Target, an acyl carrier protein from Streptomyces: MTQASPQALPEQLVALLTQHLEVHADPADLTPTTTFESLGVDSLALMELVVAAEEEFGIVLPEDTLDLSPASTLADAARAFAGARHAR

Starting design, a 93-residue minibinder: SEALVRKLAQDLIEYIRRMGRDPGIPAAEILRTIVRLVYIFVRLARRAGVPDEVIRELIRRIIEEIRRIDDRELAREAVRRVREVTERELARP

The site on the target was mostly helical. It combined hydrophobic residues (Leu44, Met47, Val50, Val51, Leu66) with Ser43 and many acidic ones (Asp42, Glu48, Glu54, Glu55, Glu63, Asp67).

All structures and changes in binding were computed, and none was checked by experiment. Each mutant was made from the best binder so far, called the reference, and compared with it.

## Mutant 1

Changing Arg43 to Asn hurt predicted binding. Neither the starting design nor this helix 2 mutant could be placed reliably on the target, so contacts offered no explanation. The starting design remained the reference.

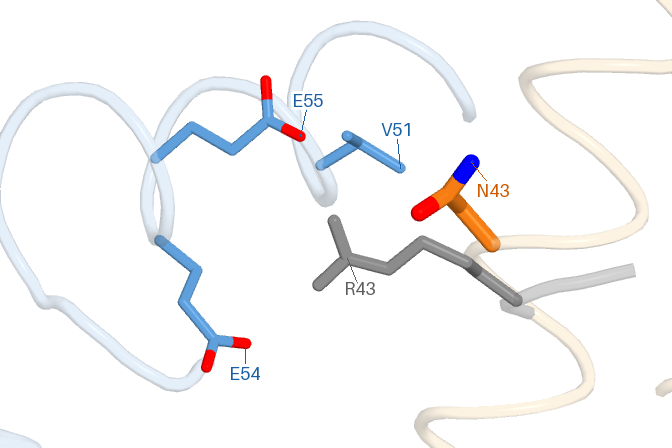
Arg43 to Asn, with the old side chain gray, the new one orange, and target Val51, Glu54 and Glu55 blue. These views use one predicted model apiece and draw its polar contacts as dashes; the text follows the consensus of the predictions, so the two can differ.

## Mutant 2

Introducing Asp11 to Ile in helix 1 and Leu44 to Tyr in helix 2 lowered modelled binding. The binder's placement stayed uncertain, leaving the cause unknown, and both mutations were dropped.

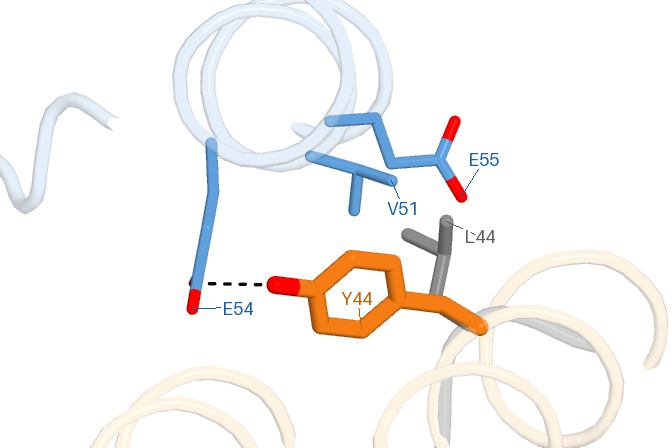
Leu44 to Tyr with target Val51, Glu54 and Glu55, the old binder overlaid on the new pose.

## Mutant 3

With Leu4 to Ile and Tyr15 to Lys, binding rose, according to the model. A well-defined complex appeared, in which these helix 1 residues both met the target: Ile4 lay against its Leu66 and Asp67, and Lys15 against its Leu44. Lysine plausibly suited the acidic surroundings, but the mutations were not separated. This mutant became the reference.

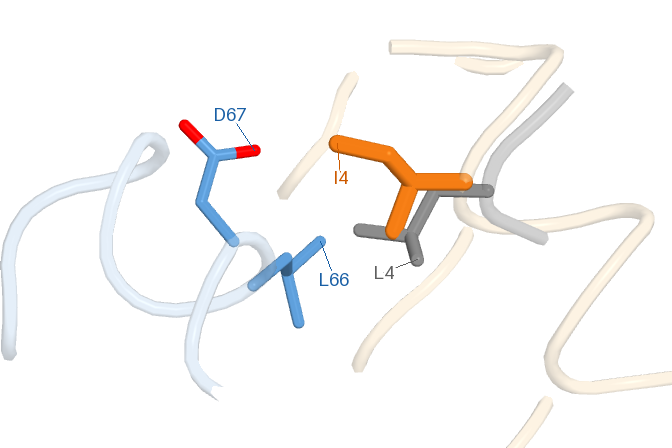
Leu4 to Ile with target Leu66 and Asp67.

## Mutant 4

The predicted affinity conferred by Leu44 to His and Ala48 to Ser trailed that of the reference. In helix 2, binder Leu44 had nestled among target Met47, Val50, Val51 and Leu66. The more polar histidine lost the valines, suggesting a poorer match to this hydrophobic patch. Ser48, like the alanine, only grazed the target, and binder Asp11 lost its hydrogen bond to target Ser43.

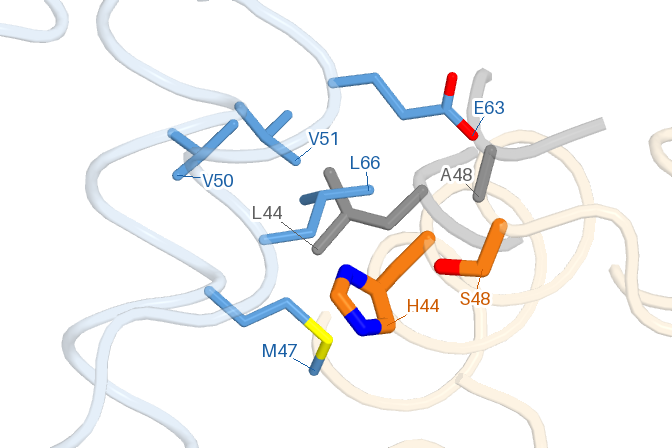
Leu44 to His and Ala48 to Ser with target Met47, Val50, Val51, Glu63 and Leu66.

## Mutant 5

Changing Arg36 to Ile and Arg47 to Met hurt predicted binding severely. These helix 2 arginines had formed salt bridges with target Glu48 and Glu54, respectively. Uncharged replacements could not do so, which probably explained why the complex was no longer well defined, although each one's share was unknown.

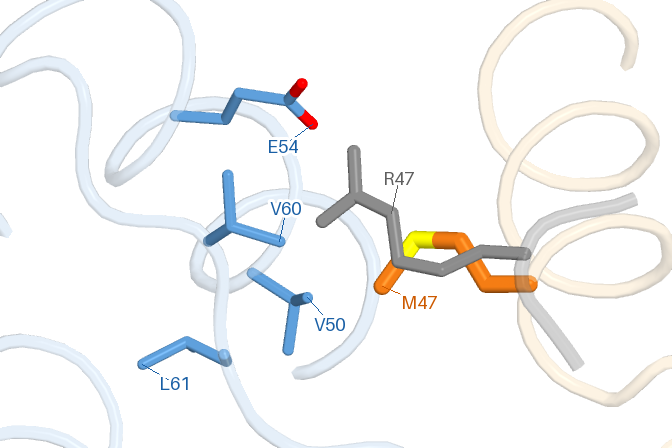
Arg47 to Met with target Val50, Glu54, Val60 and Leu61.

## Mutant 6

Introducing Leu37 to Ile lowered computed binding. Either side chain reached target Leu44 from helix 2, and binder Leu12 gained contact with target Met47. However, binder Arg43 and Arg47 came away from target Val51 and Val60, respectively. Branching nearer the backbone may have altered how the helix sat.

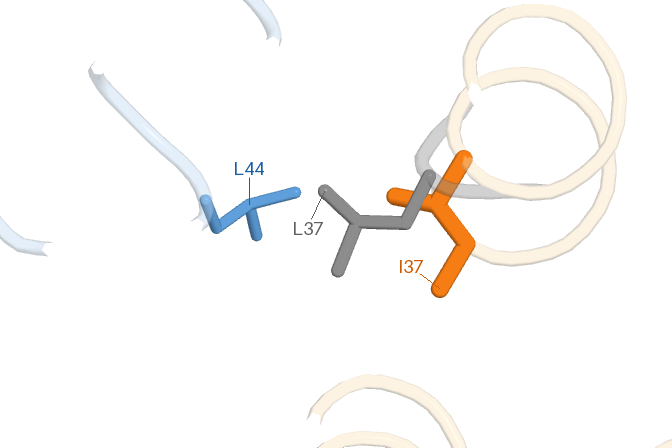
Leu37 to Ile with target Leu44.

## Mutant 7

With Lys15 to Ile and Ala48 to Leu, modelled binding dropped sharply. Lys15 had rested on target Leu44, while Ala48 had only brushed target Glu63 and Leu66. The mutant could not be positioned reliably, and this pair alone could not distinguish lost charge from added bulk as the cause.

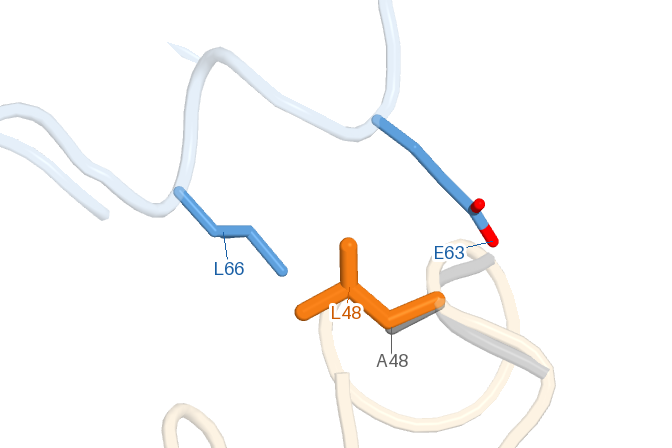
Ala48 to Leu with target Glu63 and Leu66, the mutant overlaid on the reference pose.

## Mutant 8

The predicted affinity with Arg47 to Lys and Ala48 to His fell far below that of the reference, still mutant 3. Arg47 had paired with target Glu54 and leaned on target Val60, but the mutant had no dependable placement. Lysine kept the charge, so either arginine's reach and shape mattered or histidine fitted poorly beside it, or both.

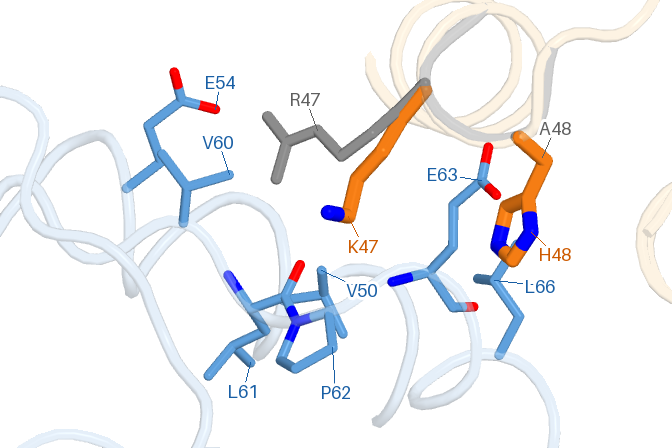
Arg47 to Lys and Ala48 to His, overlaid on the reference pose, with target residues including Glu54, Val60, Glu63 and Leu66.

## Mutant 9

Changing Ala48 to Leu alone helped predicted binding. The longer side chain settled against target Glu63, apparently filling space that alanine had left open. Binder Leu37 gained contact with target Glu48, although binder Arg43 lost its salt bridge to target Glu54.

This mutant became the reference. It differed from mutant 7 only at position 15, which traced that earlier loss to replacing Lys15 with Ile.

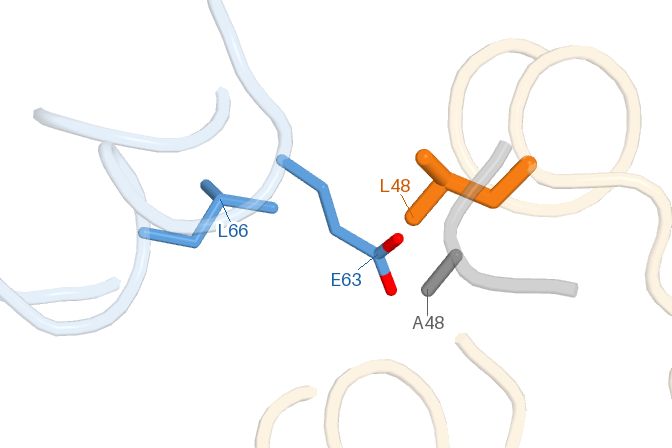
Ala48 to Leu with target Glu63 and Leu66.

## Mutant 10

Introducing Ile40 to Lys and Leu44 to Asp greatly lowered modelled binding. Binder Ile40 had covered target Met47, Glu48 and Val51, and binder Leu44, one helical turn along, had covered target Met47, Val51 and Leu66. No reliable complex remained, probably because burying charges against a largely hydrophobic surface is costly.

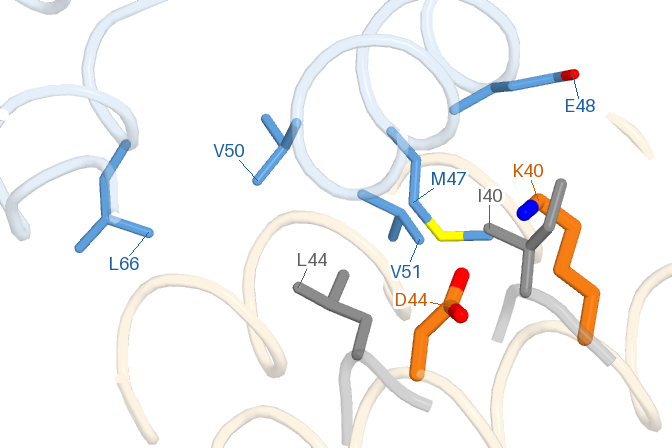
Ile40 to Lys and Leu44 to Asp with target Met47, Glu48, Val50, Val51 and Leu66.

## Mutant 11

With Tyr39 to Phe and Leu44 to Arg, both in helix 2, predicted binding fell steeply. Phenylalanine lacked the hydroxyl for tyrosine's hydrogen bond to target Glu55, and Arg44 traded hydrophobic packing for a hydrogen bond to the backbone of target Leu66. The binder shifted, bringing its Asp11 near the like-charged target Asp42 and breaking the salt bridge from its Arg36 to target Glu48.

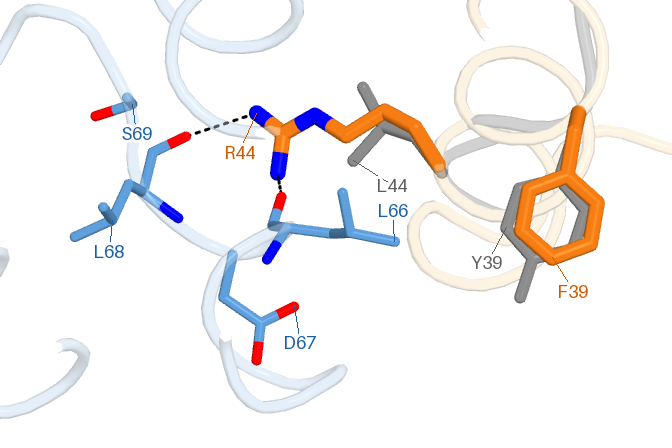
Leu44 to Arg and Tyr39 to Phe with target Leu66, Asp67, Leu68 and Ser69, the old binder overlaid on the new pose.

## Mutant 12

The computed affinity conferred by Leu48 to Phe trailed that of the reference. The ring kept contact with target Glu63 and added target Leu66, and binder Arg43 regained its salt bridge, while binder Leu37 left target Glu48. These changes did not readily explain the decline, a reminder that extra contact need not mean a better fit.

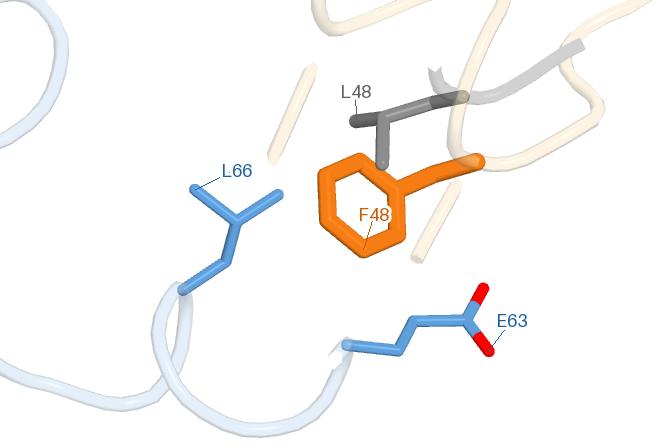
Leu48 to Phe with target Glu63 and Leu66.

## Mutant 13

Changing Leu12 to Met and Leu44 to Met hurt predicted binding badly. On helix 1, Met12 kept target Leu44 and added target Met47, while binder Met44 exchanged target Val51 for Val50. Elsewhere, binder Asp11 lost its hydrogen bond and binder Arg36 its salt bridge. The longer, flexible side chains may have disturbed these polar pairings despite remaining hydrophobic.

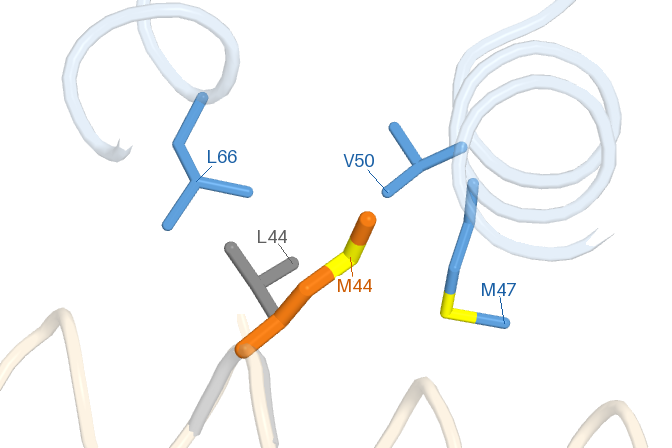
Leu44 to Met with target Met47, Val50 and Leu66, the old binder overlaid on the new pose.

## Mutant 14

Introducing Lys7 to Arg and Leu37 to Gln lowered modelled binding steeply. In helix 1, Lys7 had skimmed target Ser43, and Arg7 found no lasting partner. Gln37 only grazed target Glu48, where leucine had packed, and binder Phe41 came away from target Met47. Weaker packing around the polar glutamine was a plausible but unisolated cause.

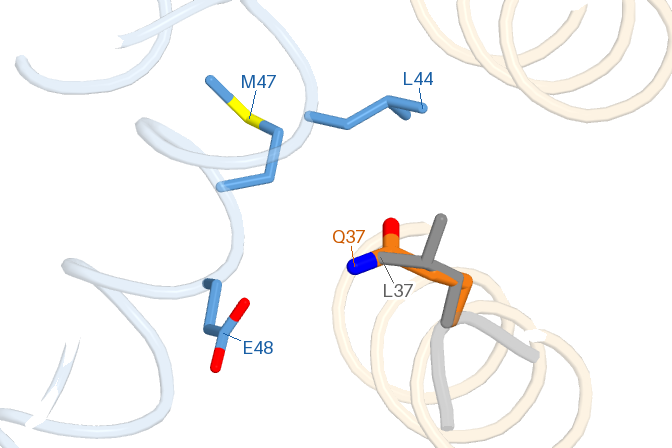
Leu37 to Gln with target Leu44, Met47 and Glu48.

## Mutant 15

With Ile4 to Asn and Asp11 to Gly, binding dropped sharply, according to the model. Ile4 had lain against target Leu66, and Asp11 had hydrogen-bonded to target Ser43 while touching target Leu44. The binder's placement became uncertain, perhaps because helix 1 lost these anchors or because glycine loosened the helix itself.

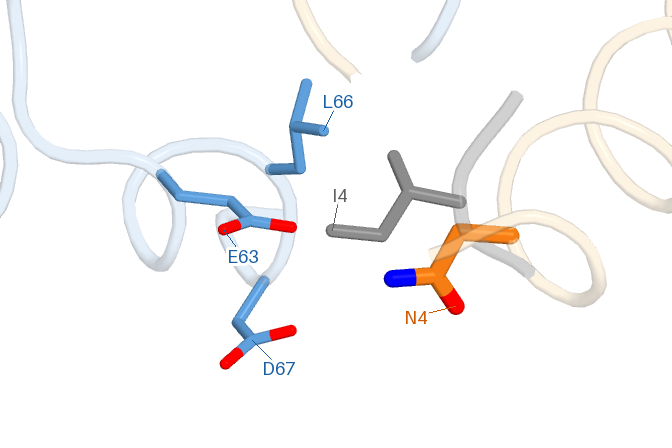
Ile4 to Asn with target Glu63, Leu66 and Asp67.

## Mutant 16

The predicted affinity conferred by Lys7 to Arg and Ile40 to Ser exceeded that of the reference, still mutant 9. This time Arg7 formed a salt bridge with target Asp67 and a hydrogen bond to the backbone of target Leu66. Ser40 retained isoleucine's contacts with target Met47, Glu48 and Val51, while binder Arg36, Leu37 and Tyr39 gained packing.

The smaller serine may have let the binder settle closer, which would fit Arg7 engaging here but not in mutant 14. Neither mutation could be credited alone, and both entered the new reference.

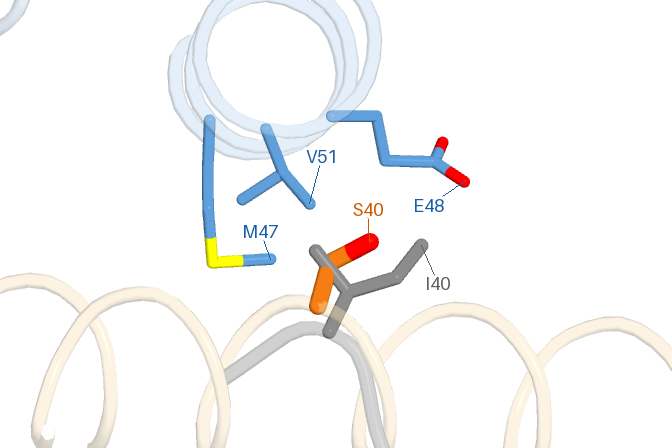
Ile40 to Ser with target Met47, Glu48 and Val51.

## Mutant 17

Changing Ser40 to Thr and Phe41 to Leu was roughly neutral for predicted binding. Thr40 touched the same target residues as serine, and Leu41 met target Met47 as phenylalanine had. These helix 2 positions seemed to tolerate the conservative pair, and the reference was kept.

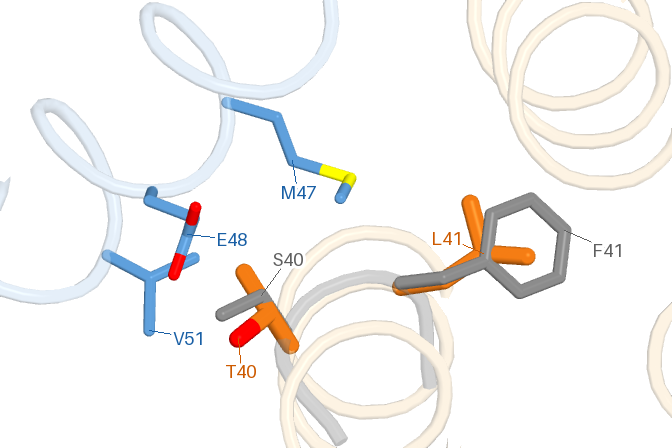
Ser40 to Thr and Phe41 to Leu with target Met47, Glu48 and Val51.

## What the predictions favored

The best design was mutant 16, predicted to bind far better than the start. It carried Leu4 to Ile, Lys7 to Arg, Tyr15 to Lys, Ile40 to Ser and Ala48 to Leu.

Final sequence: SEAIVRRLAQDLIEKIRRMGRDPGIPAAEILRTIVRLVYSFVRLARRLGVPDEVIRELIRRIIEEIRRIDDRELAREAVRRVREVTERELARP

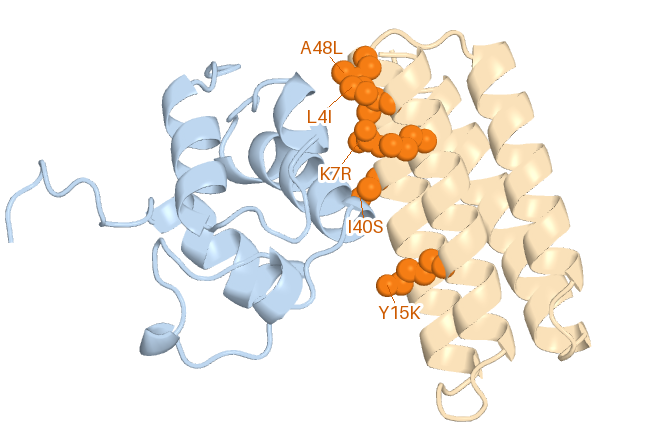
The final complex, with the target pale blue, the binder pale orange and side chains differing from the start as orange spheres.

The predictions favored two helices covering the target's hydrophobic patch with well-fitted nonpolar side chains. Binder Leu12 and Leu37 met target Leu44, binder Leu8, Phe41 and Leu44 met target Met47, and binder Ile4 and Leu44 met target Leu66. At binder position 48, facing target Glu63, leucine outperformed both alanine and phenylalanine. Position 40 accommodated a small, uncharged side chain.

Around that patch, they favored positive charge. Binder Arg7, Lys15, Arg36, Arg43 and Arg47 paired with target Asp67, Asp42, Glu48, Glu55 and Glu54, respectively. Binder Asp11 and Tyr39 added hydrogen bonds to target Ser43 and Glu55.

They disfavored isoleucine at binder positions 15 and 37. On the less direct evidence of paired mutations, they also argued against giving up the binder's Arg36, Arg47 or Asp11, making its positions 4 or 37 polar, placing a charge at 40, or replacing its Leu44, even with another hydrophobic residue.